# An antibody Fv against a Bradyrhizobium NIPSNAP family protein

A helical glutamate stands out at this site on the target, a NIPSNAP family protein from Bradyrhizobium. It meets both chains of the starting antibody, one through its backbone and the other through its charged side chain.

Target sequence: MIVEMRIYTIQPGQMDGYLKEIEQINPVLDEYLTPLIGYFTNEVGMLNQVVSMRAYPDFADRTARRKAMVADSRFQAAGKRVTPVIQRQQNWILQPTDFSPIR

Starting Fv: VH: EVQLVESGGGLVQPGGSLRLSCSASGFTFSDYGMHWVRQVPGKGLVWISFTGAFRGSSAYADSVRGRFIISRDNAKNTLYLEMNNLRGEDTAVYYCARFVYPKYDWGQGTLVTVSS VL: DIQLTQSPDSLAVSLGERATINCKSSQSLLTSKSGLNALNWYQQRPGQPPRLLIHWASTRLSGVPDRFSGSGFGTDFTLTITSLQAEDVAIYYCQQRHEFPSTFGQGTKLEIK

Predicted starting complex, target first:
């Protein structure tokens, strides 16, 4: 099992609108990116960031599901609305340790 | 193995109410969005409702909006469909389903009959 | 909502022969960037839940026999079953995932002649 942590920097003043768009598209995201471990905003550090964490069986499965999602017209439509307010995107692919409660 | 077992179907009069349950096992229920899909005997499938793994993520088909309420109890690994103001056209087998791309995992269904 | 209309409503085909089922969408299912069509085919055998056969109009799922193939573009799609087997007796549905909510065709009943 792997975990993808994704960090997006959202244009200042646009966070509430961004989060609203994510809630509206969630039925589509849930088809591809389940399970969701957590969805967070930064309280301290680099402000205006969202952090999502999602689990996958392996990297090949994660890559296949994301490739299918980006080809999905419903996701593309949401992308047109949110991409202008995303300033930066980065991610980490994490492997749980043997003692992790998520493994 | 993923198992979904629906219950609570039966005969009900028009205008009546019924609550369906779906017991889930073989996966971490709280991590997944869940669906209800119905099928009139001998006819096609109709998607009814979705509830996401996180709070406030619910969607409904227009034909049931305002009458049906999807909910979940993650502590009991149970999905619910509260059906109110039932009509003859609501007569169907109701399936509980989990979708993880590219496919659904289905229950066996529970029959709801709306007849006077 | 996108409406899907299948034809025929039922058909009977001899063992070993070819069956053809059509699905017509009220709107294009084509994604503008990828050239993919968001159309799936399901099989539902008597007393069983639906089984996904084909997604993205033409891509078979793992474990689905080669005799099942899908084709089509935009609004017109076809499921073809070559060398029909007795186990292929079922109702077949198309499904669109181009826009929310996802919708299904009315079904096509396939029988052995």
């Amino acid at each position: 099992m792997i975990v993808e942590m994704r960090i997006y920097t959202i244009q200042p003043g646009q966070m509430d609108g961004y989060l609203k768009e994510i809630e509206q598209i969630n039925p589509v995201l849930d088809e591809y990116l389940t399970p969701l471990i957590g969805y967070f905003t930064n309280e301290v550090g680099m402000l205006n960031q969202v952090v999502s964490m999602r689990a996958y069986p392996d990297f090949a499965d994660r890559t296949a599901r994301r490739k299918a999602m980006v080809a999905d017209s419903r996701f593309q439509a949401a992308g047109k609305r949110v991409t202008p307010v995303i300033q930066r995107q980065q991610n980490w692919i994490l492997q749980p340790t043997d003692f992790s409660p998520i493994r | 193995e993923v198992q979904l077992v629906e219950s609570g179907g039966g005969l009900v009069q028009p205008g009546g109410s019924l609550r369906l349950s779906c017991s889930a096992s073989g996966f971490t229920f709280s991590d997944y969005g869940m669906h209800w899909v119905r099928q009139v005997p001998g006819k096609g499938l109709v998607w009814i409702s979705f509830t996401g793994a996180f709070r406030g993520s619910s969607a409904y088909a227009d034909s049931v909006r305002g009458r049906f309420i999807i909910s979940r109890d993650n502590a009991k690994n149970t999905l619910y469909l509260e059906m109110n103001n039932l009509r003859g056209e609501d007569t169907a087998v109701y399936y509980c389903a989990r979708f993880v791309y590219p496919k659904y995992d289905w229950g066996q269904g529970t029959l709801v009959t709306v007849s006077s | 909502d996108i409406q899907l209309t299948q034809s025929p409503d039922s058909l009977a085909v001899s063992l070993g022969e070819r069956a053809t089922i059509n699905c017509k969408s009220s709107q294009s299912l084509l994604t503008s960037k990828s050239g993919l069509n968001a159309l799936n085919w399901y099989q539902q055998r008597p007393g069983q839940p639906p089984r996904l056969l084909i997604h993205w109009a033409s891509t078979r799922l793992s474990g689905v026999p080669d005799r099942f193939s899908g084709s089509g573009f935009g609004t017109d799609f076809t499921l073809t079953i070559t060398s029909l087997q007795a186990e292929d007796v079922a109702i077949y549905y198309c499904q669109q995932r181009h826009e929310f909510p996802s919708t299904f065709g009315q079904g096509t009943k396939l029988e052995i002649k």

All structures and effects here come from computationally modelling and rating the interface, not from measurement. Numbering is sequential along each chain and follows no antibody convention. Each variant is compared with the baseline, the best design up to that point.

## The heavy-chain loops and their light-chain neighbours

In which direction do heavy-chain Y to K at position 32, light-chain T to I at 31 and light-chain K to R at 33 push predicted binding?

Sharply downward. Heavy-chain Y32 rests against target T34 and P35, while the two light-chain residues only graze the target. The variant cannot be placed reliably. Lysine may replace the ring's flat surface poorly, but its effect is not isolated.

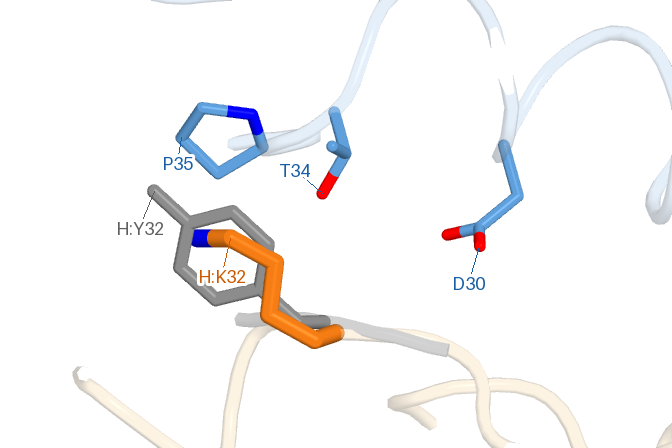
Heavy-chain Y to K at position 32 beside target D30, T34 and P35, with the old side chain gray, the new one orange and target residues blue. Throughout, dashed lines are the polar contacts of just the one model drawn; a bond that most other predictions lack is treated as absent in the text.

Do heavy-chain Y to N at position 32, light-chain K to Y at 33 and light-chain R to D at 97 leave binding unchanged?

No, predicted binding falls steeply, and no dependable complex emerges. In the baseline, light-chain R97 forms a salt bridge with the helical glutamate, target E31, and hydrogen-bonds to target Y32. Aspartate plausibly repels E31, though losing the heavy-chain ring may also matter.

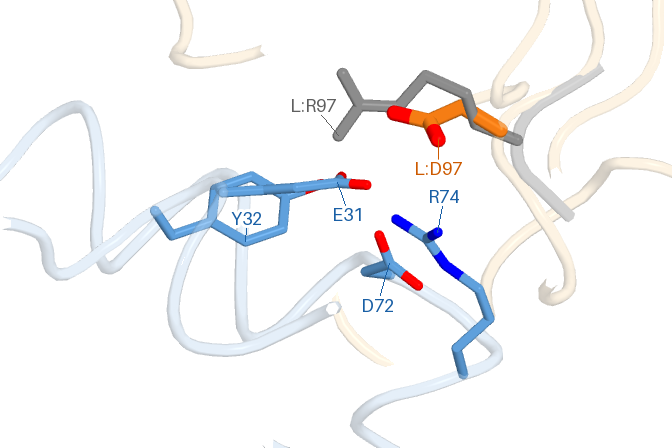
Light-chain R to D at position 97, overlaid on the baseline pose, with target E31, Y32, D72 and R74.

Is binding enhanced by the heavy-chain variant with F to N at position 54, F to Y at 99 and V to N at 100?

No, it is predicted to diminish. Heavy-chain F54 lies against target E23, N26 and L36, whereas asparagine finds no lasting partner. Heavy-chain Y99 still meets target E31, and N100 trades contact with target T34 for a hydrogen bond to R65. Hydrogen bonds to target D30 and Y32 disappear elsewhere, while one to E23 appears. The polar gains may not repay the lost nonpolar contact.

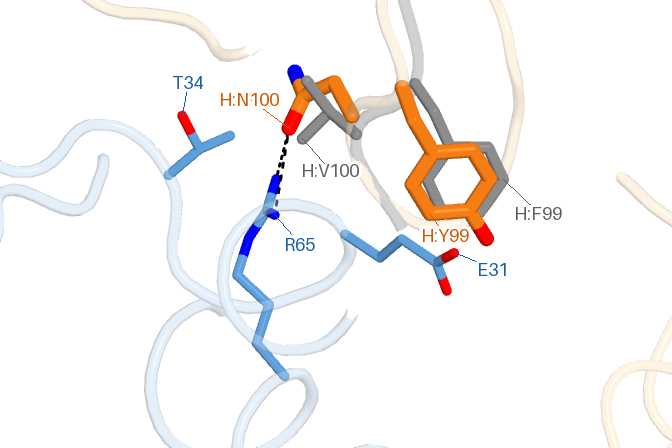
Heavy-chain V to N at position 100 and F to Y at 99, with target E31, T34 and R65.

Does heavy-chain V to S at position 100 give better affinity than the baseline has?

No, predicted affinity is poorer. Valine sits against target T34, while the smaller serine only brushes target E31. Heavy-chain Y101 loses contact with target R65, and the backbone hydrogen bond to target D30 passes from heavy-chain G33 to A53. Serine may give the surrounding loop too little support.

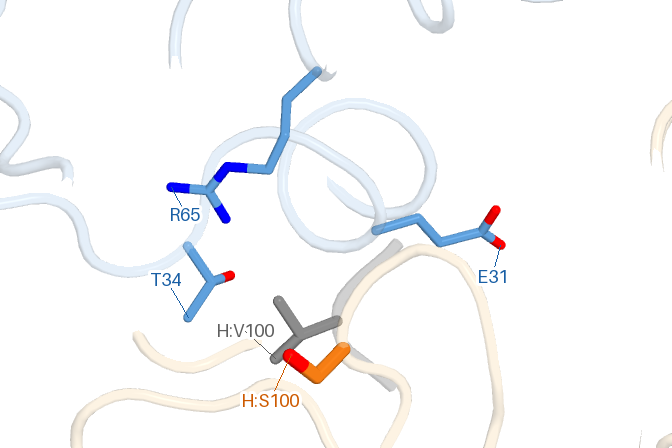
Heavy-chain V to S at position 100, with target E31, T34 and R65.

Do heavy-chain G to K at position 33, heavy-chain Y to W at 101 and light-chain F to L at 100 compromise recognition?

Yes, predicted recognition is severely compromised, and the binder's placement becomes uncertain. In the baseline, heavy-chain G33 bonds through its backbone to target D30, and light-chain F100 covers target P27. Heavy-chain Y101 bonds backbone to backbone with target E31 and nestles among target Y32, R65 and A68. The larger heavy-chain residues may crowd these contacts.

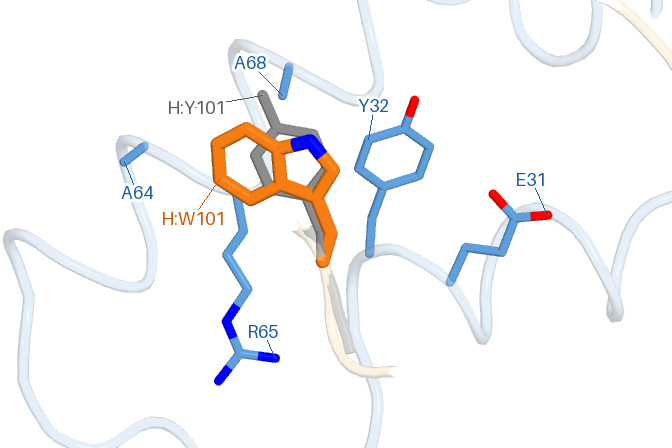
Heavy-chain Y to W at position 101, with target E31, Y32, A64, R65 and A68.

## The flanks of the site and the helix between them

What consequence do heavy-chain A to R at position 53, heavy-chain S to E at 57 and light-chain T to V at 31 have for binding?

Predicted binding becomes weaker, and the antibody docks differently. Heavy-chain R53 reaches target P27, where alanine has no regular partner. Heavy-chain E57 lies against target Q24 and I25, replacing serine's hydrogen bond to N26. Light-chain position 31 moves from near target A71 and S73 to A64 and K67. The new contacts apparently belong to a less favorable arrangement.

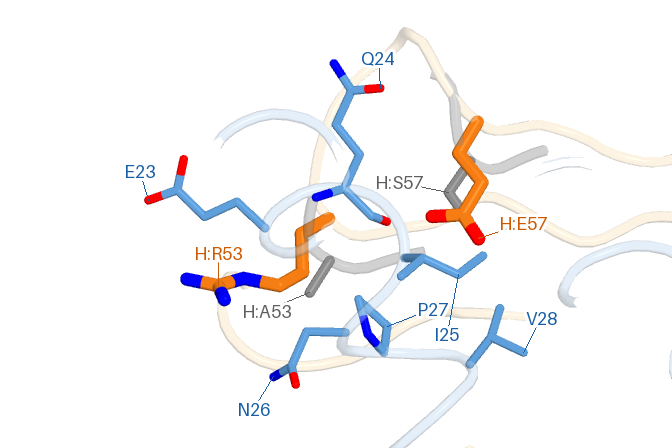
Heavy-chain S to E at position 57 and A to R at 53, with the baseline overlaid on the variant's pose beside target E23 through V28.

In which direction does light-chain L to V at position 36 push binding?

Nowhere; predicted binding stays about level, and the baseline is retained. Leucine just reaches target A71 and the shorter valine does not, but light-chain S34 now meets that alanine, perhaps compensating.

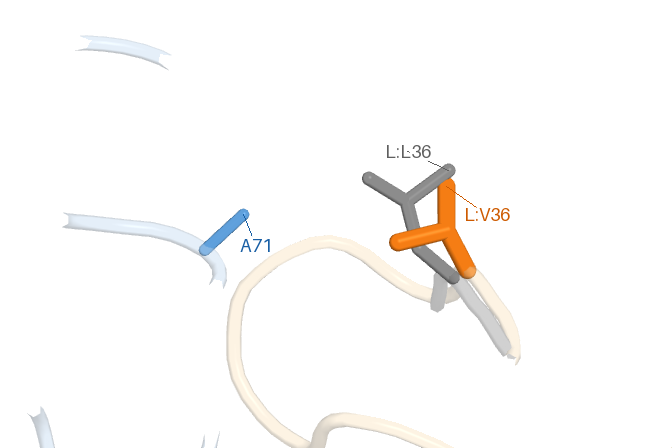
Light-chain L to V at position 36, with target A71.

Do heavy-chain F to H at position 99, light-chain T to I at 31 and light-chain R to Q at 97 leave binding unchanged?

No, computed binding drops a long way, with no trustworthy placement. Heavy-chain F99 and light-chain R97 both engage target E31 in the baseline. Neutral glutamine cannot keep the salt bridge, a plausible cause that this combination does not isolate.

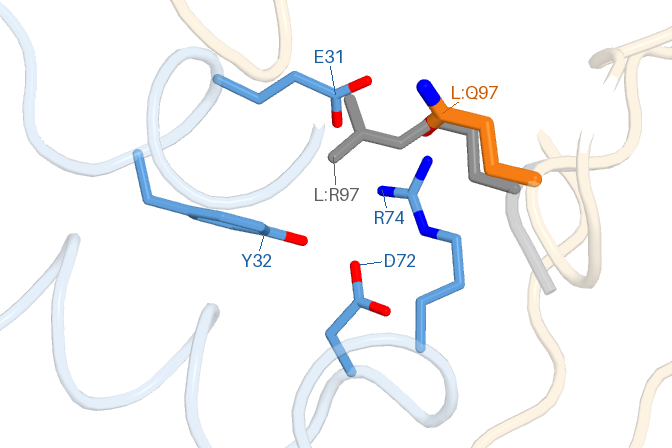
Light-chain R to Q at position 97, overlaid on the baseline pose, with target E31, Y32, D72 and R74.

Is binding enhanced by light-chain L to S at position 36?

No, modelled binding is diminished. Like valine, serine gives up the faint contact with target A71, but here nothing replaces it. So small a change does not fully explain the result.

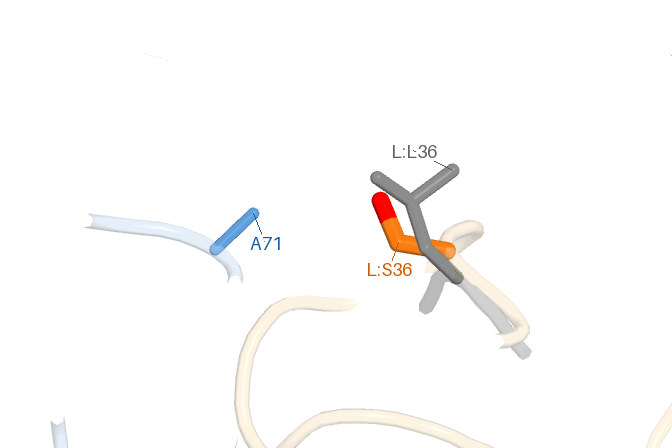
Light-chain L to S at position 36, with target A71.

Do heavy-chain G to Y at position 33 and F to Y at 50 give better affinity than the baseline has?

No, expected affinity is far poorer, and the complex is unresolved. Both original residues meet target D30, and heavy-chain F50 also leans on target P27. Added bulk at the glycine again accompanies a large loss, suggesting tight space, although the new hydroxyl at position 50 could contribute.

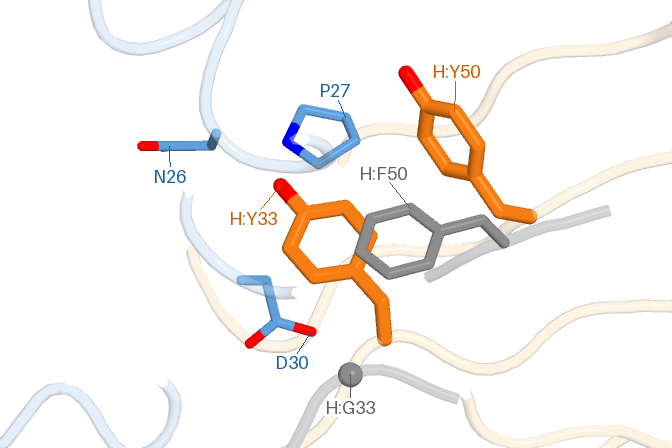
Heavy-chain G to Y at position 33 and F to Y at 50, with target N26, P27 and D30.

Do heavy-chain Y to F at position 32, heavy-chain S to D at 57 and light-chain F to D at 100 compromise recognition?

Yes, predicted recognition suffers greatly, leaving no reliable structure. In the baseline, light-chain F100 lies against target P27, and heavy-chain S57 hydrogen-bonds to target N26. Aromatic rings suit proline, whereas two new carboxylates probably sit badly near a helix bearing target E23, D30 and E31.

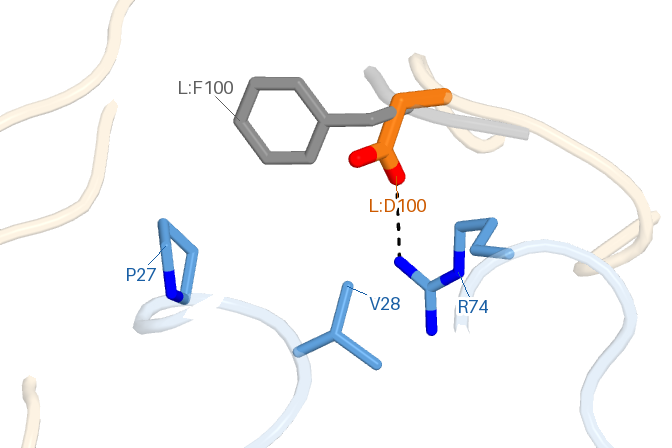
Light-chain F to D at position 100, with target P27, V28 and R74.

## Target E31 and the loop beyond it

What consequence do heavy-chain Y to H at position 32, heavy-chain F to H at 99 and light-chain L to Q at 36 have for binding?

Predicted binding becomes stronger, and all three substitutions enter the baseline. Heavy-chain H32 keeps contact with target T34 but not P35, heavy-chain H99 stays against target E31, and light-chain Q36 has no persistent partner. Heavy-chain Y101 gains contact with target E31, although several other contacts lapse. Histidine's polar ring may suit the glutamate better than phenylalanine does, but no single substitution can take the credit.

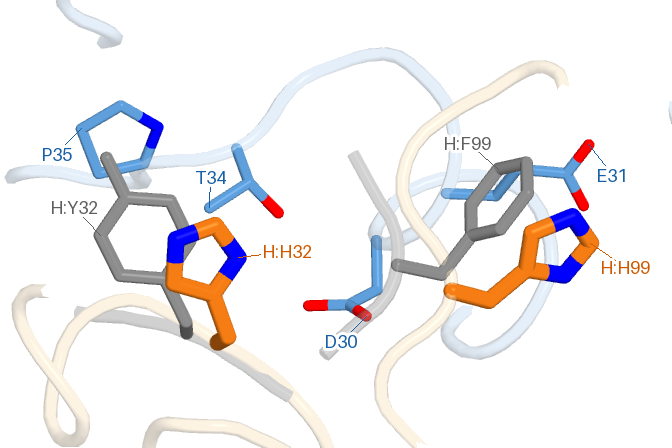
Heavy-chain Y to H at position 32 and F to H at 99, with target D30, E31, T34 and P35.

In which direction does heavy-chain V to Y at position 100 push binding?

Upward, in the prediction, and the substitution is carried forward. Valine by now only skims target E31. Tyrosine reaches target T34 and R65 and hydrogen-bonds to the latter, while heavy-chain Y101 gains a backbone hydrogen bond to the same arginine. A long ring with a polar tip seems to fill space that valine leaves open.

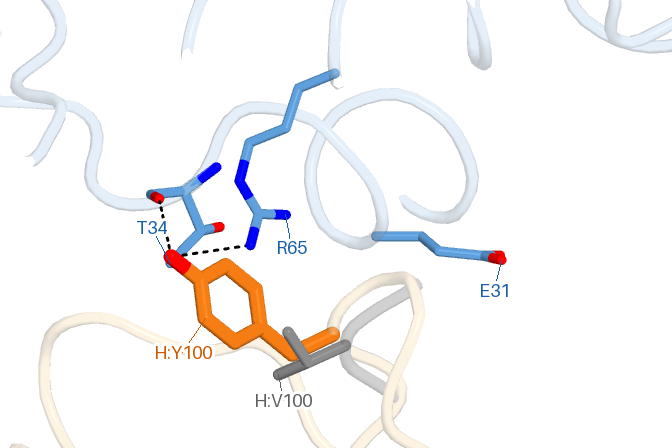
Heavy-chain V to Y at position 100, with target E31, T34 and R65.

Do heavy-chain H to Y at position 32, heavy-chain H to F at 99 and light-chain E to D at 99 leave binding unchanged?

No, modelled binding goes down sharply. The restored rings still meet target T34 and E31, and light-chain position 99 remains peripheral. However, heavy-chain F50 loses target N26 and D30, and heavy-chain S57 loses its hydrogen bond to N26. The histidines may help seat the neighbouring loop, though the light-chain substitution clouds that inference.

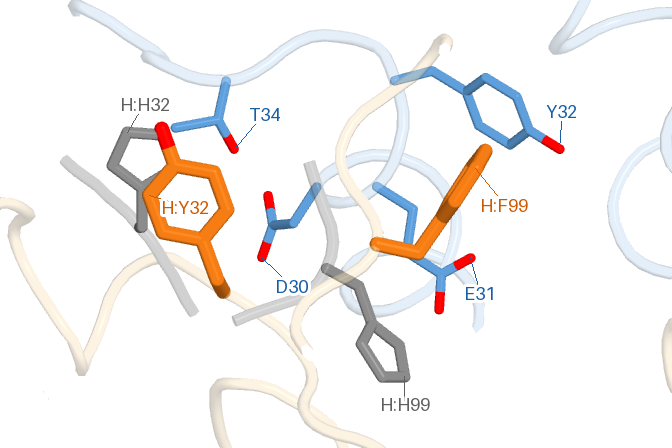
Heavy-chain H to Y at position 32 and H to F at 99, with target D30, E31, Y32 and T34.

Is binding enhanced by heavy-chain H to Y at position 99, light-chain S to K at 32 and light-chain E to D at 99?

No, computed binding is diminished. Tyrosine keeps histidine's contact with target E31, and the two light-chain positions make little contact before or after. Light-chain H98 loses a hydrogen bond to target S73, and the bond to target D30 shifts from heavy-chain G33 to A53, suggesting a disturbed fit.

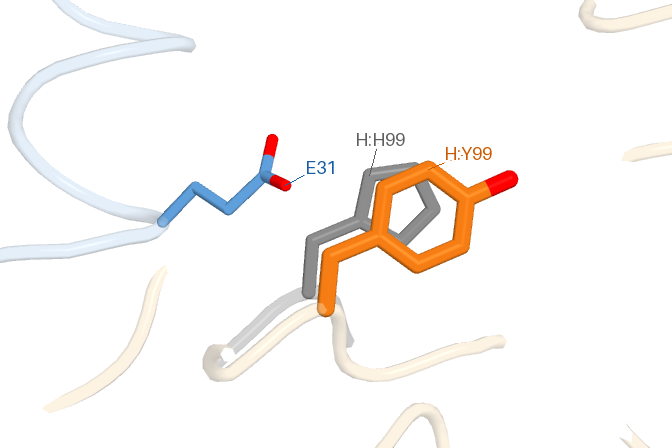
Heavy-chain H to Y at position 99, with target E31.

Do heavy-chain D to Y at position 31 and Y to P at 100 give better affinity than the baseline has?

Yes, predicted affinity is better, and both are kept. Aspartate meets only target P35, whereas heavy-chain Y31 covers target P35 and L36 and bonds backbone to backbone with L36. Heavy-chain H32 gains a hydrogen bond to target T34, and heavy-chain A53 settles against target L36. Proline gives up tyrosine's hold on target R65, and hydrogen bonds to target N26 and E31 also lapse. The closer fit along the target loop plausibly outweighs these losses, but proline's own effect is unknown.

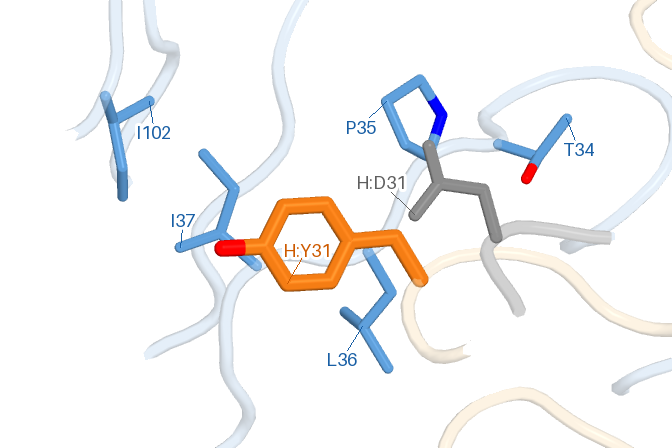
Heavy-chain D to Y at position 31, with target T34, P35, L36, I37 and I102.

Do heavy-chain Y to I at position 31, G to L at 52 and Y to S at 101 compromise recognition?

Yes, predicted recognition is badly compromised, with no credible docking. The variant removes one ring from target P35 and L36 and another from among target E31, Y32, R65 and A68. It also adds bulk where glycine grazes target N26. Any of these could contribute.

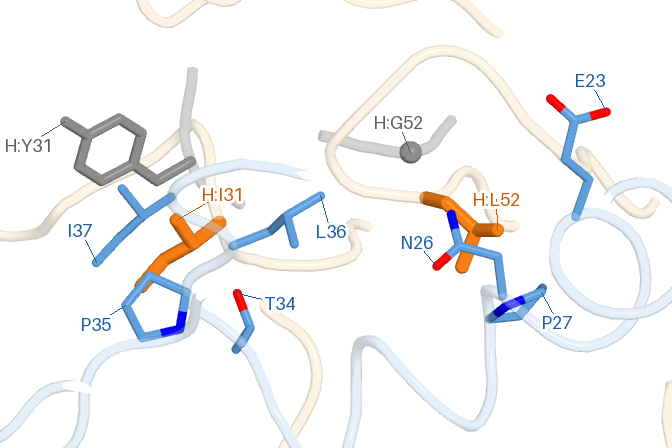
Heavy-chain Y to I at position 31 and G to L at 52, overlaid on the baseline pose, with target E23, N26, P27 and T34 through I37.

## The whole interface

The best design is predicted to bind far better than the start, with a confidently modelled interface. It carries heavy-chain D to Y at position 31, Y to H at 32, F to H at 99 and V to P at 100, plus light-chain L to Q at 36.

Final Fv: VH: EVQLVESGGGLVQPGGSLRLSCSASGFTFSYHGMHWVRQVPGKGLVWISFTGAFRGSSAYADSVRGRFIISRDNAKNTLYLEMNNLRGEDTAVYYCARHPYPKYDWGQGTLVTVSS VL: DIQLTQSPDSLAVSLGERATINCKSSQSLLTSKSGQNALNWYQQRPGQPPRLLIHWASTRLSGVPDRFSGSGFGTDFTLTITSLQAEDVAIYYCQQRHEFPSTFGQGTKLEIK

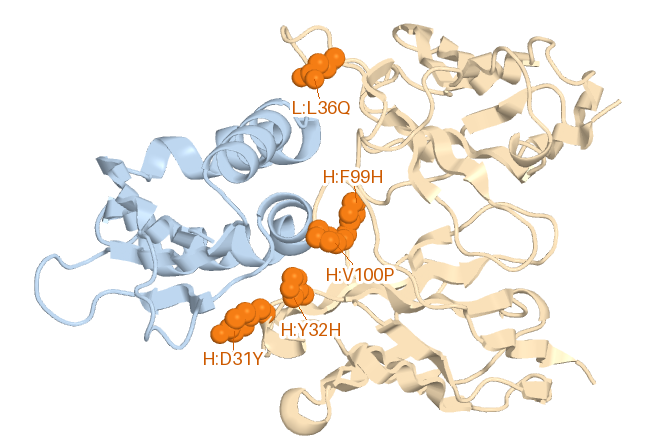
The final complex, with the target pale blue, the binder pale orange and side chains that differ from the start as orange spheres.

Around target E31, the predictions favor a positive partner at light-chain R97, a compact polar ring at heavy-chain H99 and a tyrosine at heavy-chain 101. Along target T34 to L36, they favor heavy-chain Y31 and H32, which combine ring contacts with hydrogen bonds. Phenylalanines at heavy-chain 50 and light-chain 100 cover target P27, and heavy-chain F54 covers target L36 and I37. At heavy-chain 100, tyrosine helps on its own, proline works alongside Y31, and serine is unfavorable.

The predictions argue against bulk at heavy-chain G33, acidic residues facing the target's acidic helix, removal of the charge at light-chain 97 and loss of the contacting rings. Most of these preferences come from combined substitutions, so they are firmer as a pattern than as rules for single positions.